Student: The target is an archaeal PRC-barrel domain-containing protein, with this sequence: MNTDEERYEELFGKLVVNNYGRAIGLLEKLYIDRQTGMIKFLGVRLNNDAPEEIVSMFSVDDEGMLLVPKEYVLSMRDFVIIRTPRPEE
The starting antibody Fv, numbered sequentially along each chain, is: VH: EVQLVESGGGLVQPGRSLTLSCGASGFTYSSYASHWVRQAPGKGLEWVSGILPGGIIMGYADSVKGRFIISRDNAKNSLYLHMRSLTAEDTALYYCAKEVYDYKRPRRFLEYWGQGTLVTVSS VL: QSVLTQPPSVSAAPGQKVAISCSGSTSDSDIRIVSWYQQFPGTAPKLLLYDTSKRPSGIPDRFSGSKSGTSATLGITGLQTGDEAVYFCSTFDIFEQRRLFGGGTKLTVL

Computed backbone of the complex, before any changes:
Amino acid sequence: MNTDEERYEELFGKLVVNNYGRAIGLLEKLYIDRQTGMIKFLGVRLNNDAPEEIVSMFSVDDEGMLLVPKEYVLSMRDFVIIRTPRPEE
Amino acid sequence: EVQLVESGGGLVQPGRSLTLSCGASGFTYSSYASHWVRQAPGKGLEWVSGILPGGIIMGYADSVKGRFIISRDNAKNSLYLHMRSLTAEDTALYYCAKEVYDYKRPRRFLEYWGQGTLVTVSS
Amino acid sequence: QSVLTQPPSVSAAPGQKVAISCSGSTSDSDIRIVSWYQQFPGTAPKLLLYDTSKRPSGIPDRFSGSKSGTSATLGITGLQTGDEAVYFCSTFDIFEQRRLFGGGTKLTVL
Repeated sequence: MNTDEERYEELFGKLVVNNYGRAIGLLEKLYIDRQTGMIKFLGVRLNNDAPEEIVSMFSVDDEGMLLVPKEYVLSMRDFVIIRTPRPEE
Repeated sequence: EVQLVESGGGLVQPGRSLTLSCGASGFTYSSYASHWVRQAPGKGLEWVSGILPGGIIMGYADSVKGRFIISRDNAKNSLYLHMRSLTAEDTALYYCAKEVYDYKRPRRFLEYWGQGTLVTVSS
Repeated sequence: QSVLTQPPSVSAAPGQKVAISCSGSTSDSDIRIVSWYQQFPGTAPKLLLYDTSKRPSGIPDRFSGSKSGTSATLGITGLQTGDEAVYFCSTFDIFEQRRLFGGGTKLTVL
């Protein structure tokens, strides 16, 4: 819809980390509302060692991509940073 | 054996509130996404709401949005539906159901169902 | 909003076969996973098929499922009077994060 879509494509393959420094996976997919052009979800290809407590927070798609709602995204620059609860010890 | 038991139904007047509960046994509750599905007398199934194992609410049917709130308490193996501003259209048997949830192999089906609790909204 | 459409009823004689259709129209319909539920009178729904065509333990192989585009089909062969029930199809709308049910199909075995 605008330059935001071109910027988002440049983010594909970038590392997704949470706000406590845990690597989650790679950004590989975007779910975009075609009428508004707004991102609804980021699709994240999970690392093999992604924490169960983080993975269980979110839904998945038919390919097993983690669906991170846009409202949980804190930054999309060199890394994609997502908000999660503080990990339990 | 997996068992889901709904409770909290009854006869209520329009405009009143009611809270439904679903107790689960026979598995770890946090391993499943949980749903409320209702069935009006003589009608089909209507998904009401769902909640992920970590507590993120998936959404609500348009007919209940703003009036119903789903919640879960993993320590008590319990699922709740807080219903406000009830109308006659909310009269239904309310089922608790569990979605098989495996992020490595997503399956997207309701494997376990309770027997339901009846809510009747009438003057 | 997306809708799953099923015929209201189907019927066939014992020993015969029947197909129950489930048609949808969604933005993500070509790769949708469908599940089927069987409901006998006075009881809760029960999972019949998952992943479009897979049977849980205890469901005989005369129940089958398939999918093409926005349409799914439940097939039942060797019909028995004990198969009389209402059959619901269901899918999960990933984009809207909601589960959809068809209106249900009442099977009569005569």

Tutor: The complexes are computer models, so every outcome is a prediction rather than a measurement.

Student: What does heavy S31N + A33V do?

Tutor: It is predicted to bind much better. Neither original CDR-H1 residue makes steady contact. Heavy N31 now hydrogen-bonds to target E52, while heavy V33 stays off the target. Heavy P53 also settles against target S56, and heavy Y101 against target V55. The loops may be better seated, though neither replacement can take the credit alone. This variant becomes the baseline.

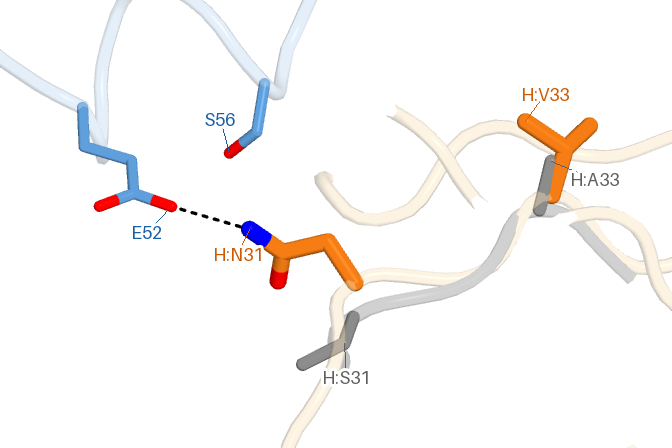
Heavy S31N + A33V near target E52 and S56, with old side chains gray, new ones orange and target residues blue. In every panel, a dashed line is a polar contact in that particular model; the discussion ignores those that don't recur across predictions.

Student: How about heavy L52V + G54E, in CDR-H2?

Tutor: The pair is predicted to bind worse. Heavy V52 keeps leucine's contacts with target F58 and S59 and adds M57. Heavy E54 retains glycine's backbone hydrogen bond to target S56 and rests against S56 and M57. However, heavy R108 loses its hydrogen bond to target S59, and heavy Y101 trades packing on target F58 for V60. The local gains may come at the cost of CDR-H3's fit. The baseline stands.

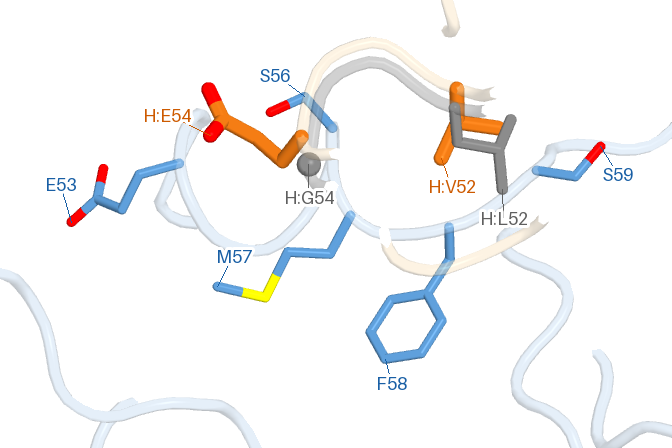
Heavy L52V + G54E with target E53, S56, M57, F58 and S59.

Student: And heavy Y101F, in CDR-H3?

Tutor: The models have it binding worse. Tyrosine hydrogen-bonds to the backbone of target V55 and F58. Phenylalanine still lies against target V55 and S56, but loses those bonds and the packing on F58. The missing hydroxyl probably anchors the ring, so tyrosine stays.

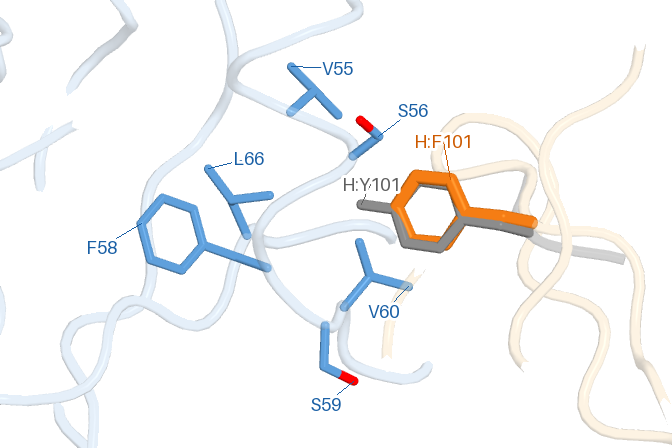
Heavy Y101F among target V55, S56, F58, S59, V60 and L66.

Student: What happens with heavy I56R, in CDR-H2?

Tutor: This one is predicted to bind better. Isoleucine touches target M57, F58 and Y72. Arginine gives up F58 but keeps the others and hydrogen-bonds to the M57 backbone. Its long stem and polar tip seem to suit a site offering both nonpolar surface and accessible backbone. Heavy Y101 shifts its packing from target F58 to V60, and heavy N31 lets go of target E52, so that bond appears dispensable. R56 joins the baseline.

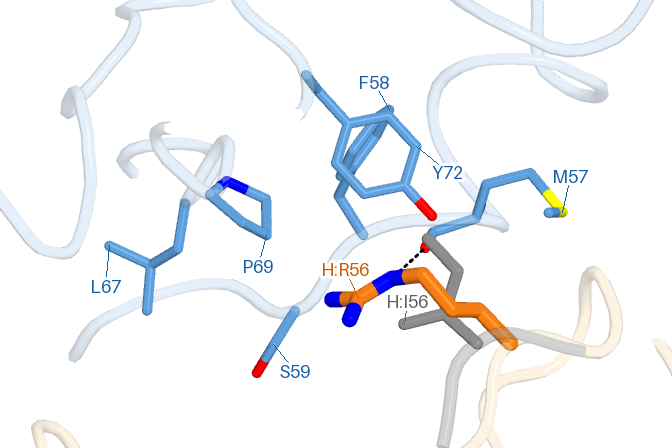
Heavy I56R with target M57, F58, S59, L67, P69 and Y72.

Student: Does heavy R108K, in CDR-H3, change anything?

Tutor: Predicted binding is about the same. Arginine hydrogen-bonds to target S59 and the V60 backbone, while lysine keeps only the V60 bond. A flexible, positive donor may be enough beside the target's acidic D61 and D62. With no gain, the baseline keeps arginine.

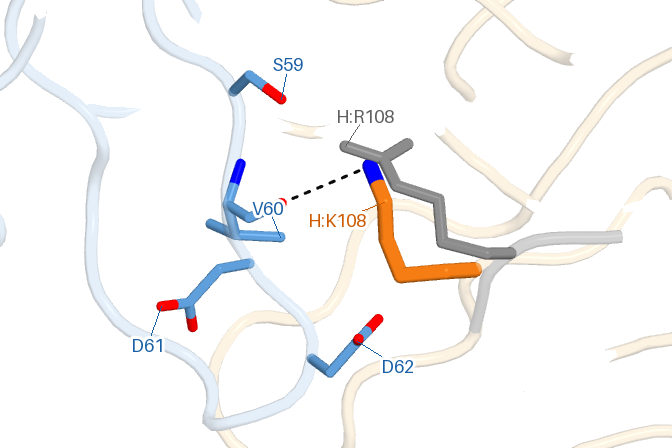
Heavy R108K beside target S59, V60, D61 and D62.

Student: What about heavy Y103R, in the same loop?

Tutor: It is expected to bind worse and is not kept. Like tyrosine, arginine lies against target L46 and V55, and it adds a hydrogen bond to the N48 backbone. Heavy N31 regains target E52, and heavy P106 touches target V60. Those gains don't explain the decline, but a ring may cover this hydrophobic patch better than a charged chain does.

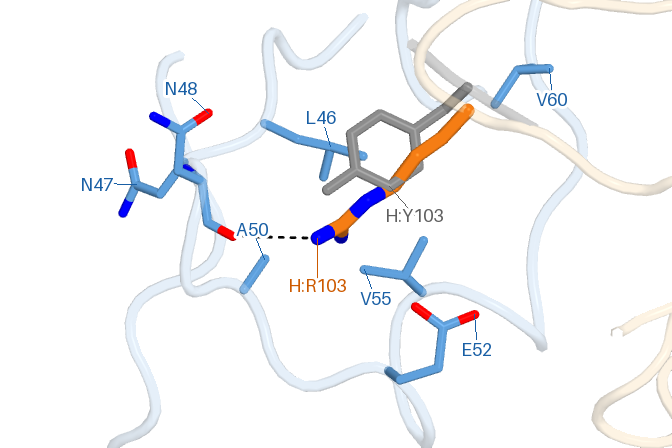
Heavy Y103R with target L46, N47, N48, A50, E52, V55 and V60.

Student: And the opposite charge, heavy Y103E?

Tutor: The prediction is far worse binding. The models find no reliable arrangement of the complex, so the new contacts are unknown. Plausibly, glutamate covers target L46 and V55 poorly and is repelled by nearby target E52. Tyrosine remains.

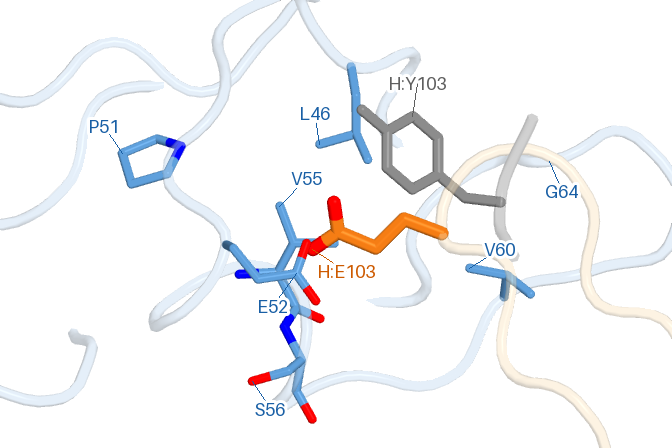
Heavy Y103E laid onto the baseline's pose, with target L46, P51, E52, V55, S56, V60 and G64.

Student: How does heavy Y101F fare now that heavy R56 is present?

Tutor: Again it is predicted to bind worse. The ring still meets target V55 and S56, but loses V60 and the hydrogen bonds to the V55 and F58 backbone. Heavy P106 gains contact with target V60 and G64, apparently without compensating. This strengthens the case for a donor at heavy 101, and the baseline holds.

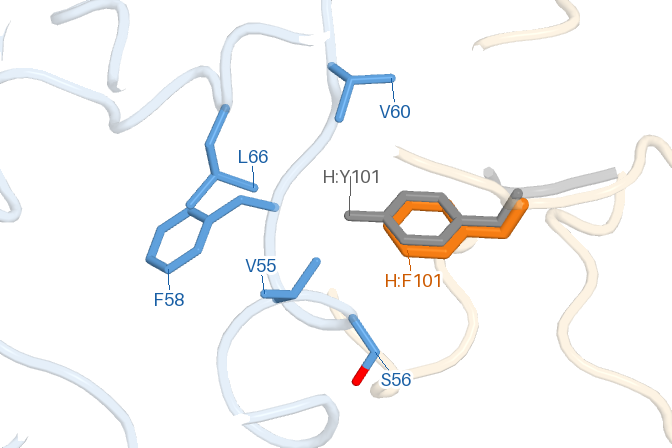
Heavy Y101F with target V55, S56, F58, V60 and L66.

Student: What comes of heavy P53A + light F95M?

Tutor: Together they are predicted to bind worse. In CDR-H2, proline sits against target S56, which alanine only grazes, and heavy R56 loses target Y72. In CDR-L3, methionine keeps phenylalanine's packing on target Y31, D33 and K40 and the backbone hydrogen bond to K40, but misses I32. This variant alone cannot assign the blame, and neither replacement is kept.

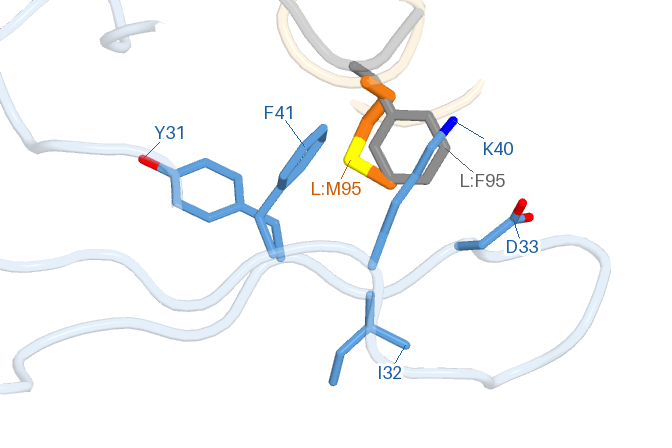
Light F95M with target Y31, I32, D33, K40 and F41.

Student: Then what does light F95M do by itself?

Tutor: It leaves modelled binding essentially unchanged. Again only target I32 drops out of its contacts, while heavy P106 picks up target E63. A flexible hydrophobic chain seems an adequate substitute for the ring. That points to heavy P53A as the cost in the pair, perhaps because proline both meets target S56 and stiffens its loop. The baseline keeps light F95.

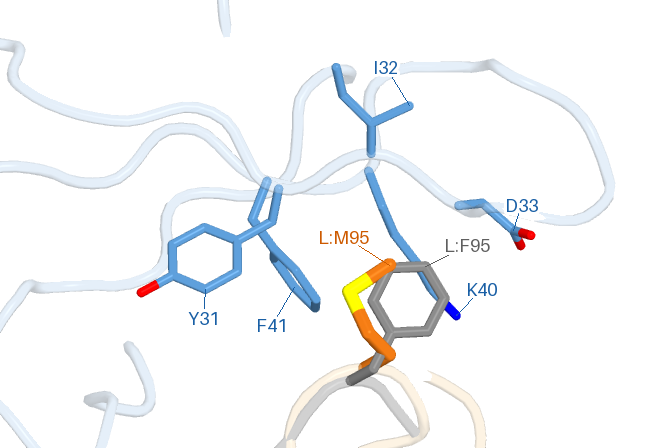
Light F95M on its own, beside target Y31, I32, D33, K40 and F41.

Student: What about heavy P53A + P106G?

Tutor: Worse binding is predicted, so both prolines stay. Heavy A53 again hardly reaches target S56, and heavy Y101 loses its contact there too. In CDR-H3, heavy P106 rests on target D62, whereas glycine merely brushes V60, D61, D62 and G64. Both loops may loosen, but with P53A already suspect, the effect of P106G is unclear.

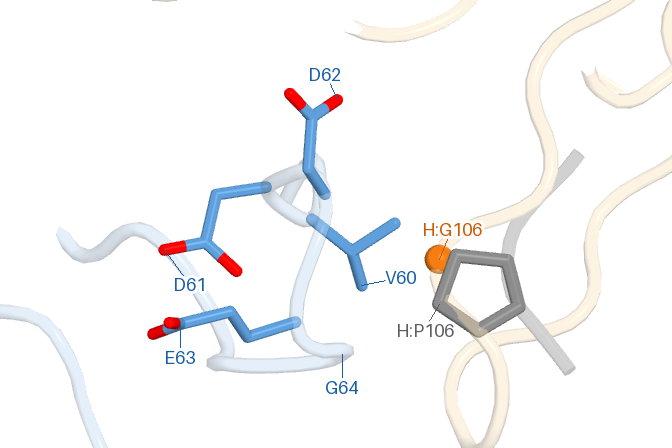
Heavy P106G along target V60, D61, D62, E63 and G64.

Student: How does heavy L52F do?

Tutor: It is predicted to bind much worse, with no dependable pose from which to read contacts. Leucine fits against target F58 and S59, and a rigid ring may be too bulky for that space. The baseline is unchanged.

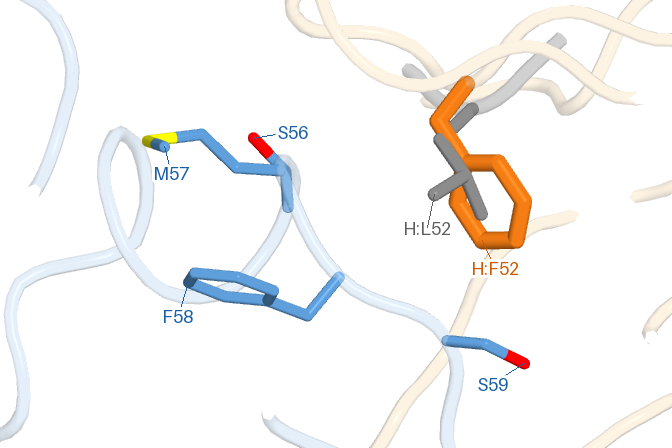
Heavy L52F with target S56, M57, F58 and S59.

Student: And heavy R108Y?

Tutor: The variant is expected to bind worse and is set aside. Tyrosine keeps the hydrogen bond to the target's V60 backbone, adds one to the D61 backbone and lies against D61 and D62. It loses target S59, but so does lysine, with no clear penalty. The likelier cost is the loss of positive charge or flexibility beside this acidic loop.

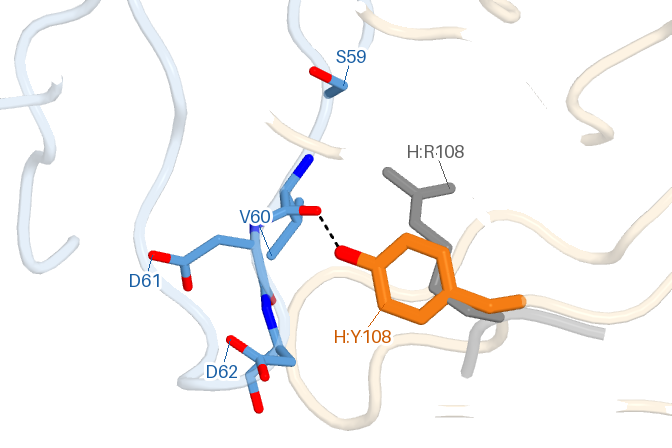
Heavy R108Y beside target S59, V60, D61 and D62.

Student: What does heavy Y101W give?

Tutor: It is predicted to bind about as well as the baseline. Tryptophan keeps the packing on target V55, S56 and V60, adds E52, and still hydrogen-bonds to the F58 backbone, though not to V55. Heavy Y103 trades its contact with target V55 for a bond to the N48 backbone, while heavy N31 reaches target E52 and heavy P106 reaches target E63. Tryptophan's ring NH can donate a hydrogen bond, which may be why it is tolerated where phenylalanine is not. Tyrosine is retained.

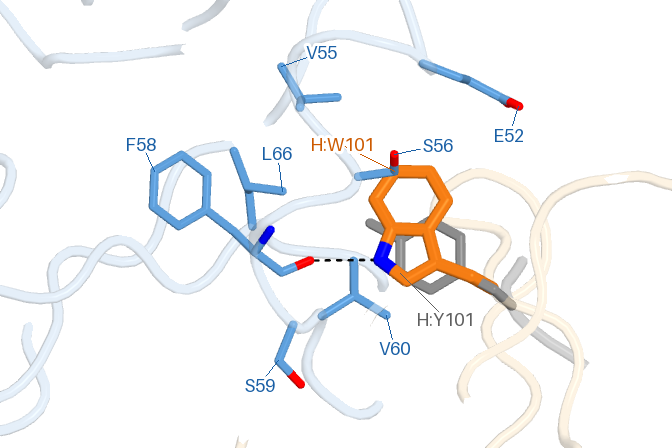
Heavy Y101W among target E52, V55, S56, F58, S59, V60 and L66.

Student: What about heavy P53I + light F95Y?

Tutor: Predicted binding is far worse, and the baseline stands. Heavy I53 touches target S56 as proline does. Light Y95 keeps target Y31, I32 and the backbone bond to K40, but no longer lies against D33 or K40. Heavy P106 gains target G64. These modest shifts don't explain so large a drop. Losing proline's rigidity or accommodating the hydroxyl could contribute, but the two cannot be separated.

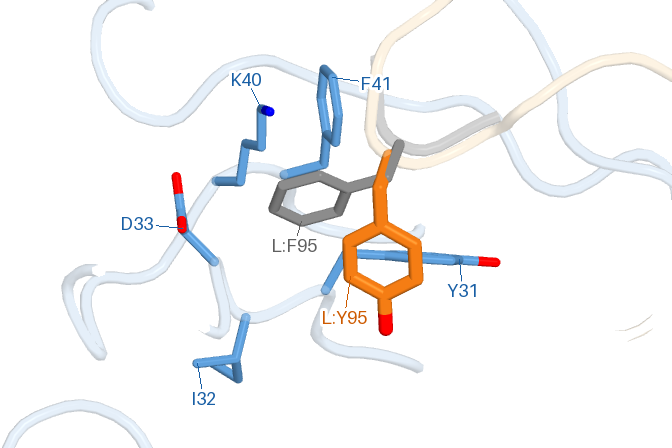
Light F95Y with target Y31, I32, D33, K40 and F41.

Student: Which design comes out best overall?

Tutor: The one carrying heavy S31N + A33V + I56R. It has a confidently modelled interface and is predicted to bind far better than the start. Its sequence is: VH: EVQLVESGGGLVQPGRSLTLSCGASGFTYSNYVSHWVRQAPGKGLEWVSGILPGGRIMGYADSVKGRFIISRDNAKNSLYLHMRSLTAEDTALYYCAKEVYDYKRPRRFLEYWGQGTLVTVSS VL: QSVLTQPPSVSAAPGQKVAISCSGSTSDSDIRIVSWYQQFPGTAPKLLLYDTSKRPSGIPDRFSGSKSGTSATLGITGLQTGDEAVYFCSTFDIFEQRRLFGGGTKLTVL

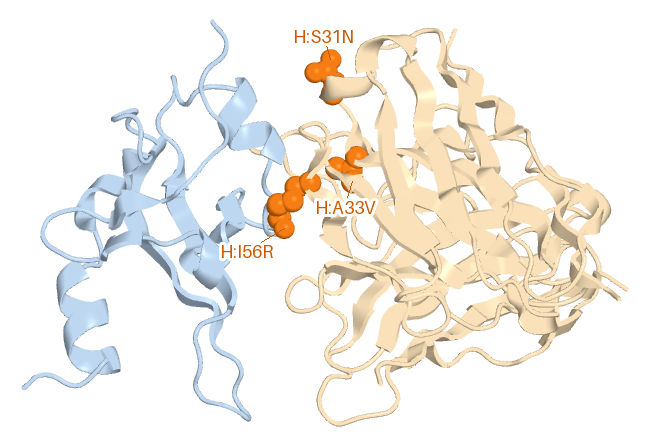
The whole final complex, with the target pale blue, the binder pale orange and side chains that differ from the start as orange spheres.

Student: So what does this target want from a binder?

Tutor: The predictions favor gripping target V55 through V60, largely by hydrogen bonds to its backbone. That means an aromatic donor, tyrosine or tryptophan, at heavy 101, arginine at heavy 56, and arginine or lysine at heavy 108. Heavy Y103 covers target L46 and V55. Heavy L52 and, less certainly, P53 suit CDR-H2, and heavy N31 and V33 are favored as a pair.

On the light chain, position 95 accepts phenylalanine or methionine against target Y31 and K40. Light R32 and E96 form salt bridges with target D62 and K40 respectively, while light I33, I94 and Q97 add packing, though none of these is varied here.

The predictions argue against a charge at heavy 103, especially a negative one, and against phenylalanine at heavy 52 or 101 and tyrosine at heavy 108. They also disfavor heavy L52V + G54E and every pair tried that replaces heavy P53.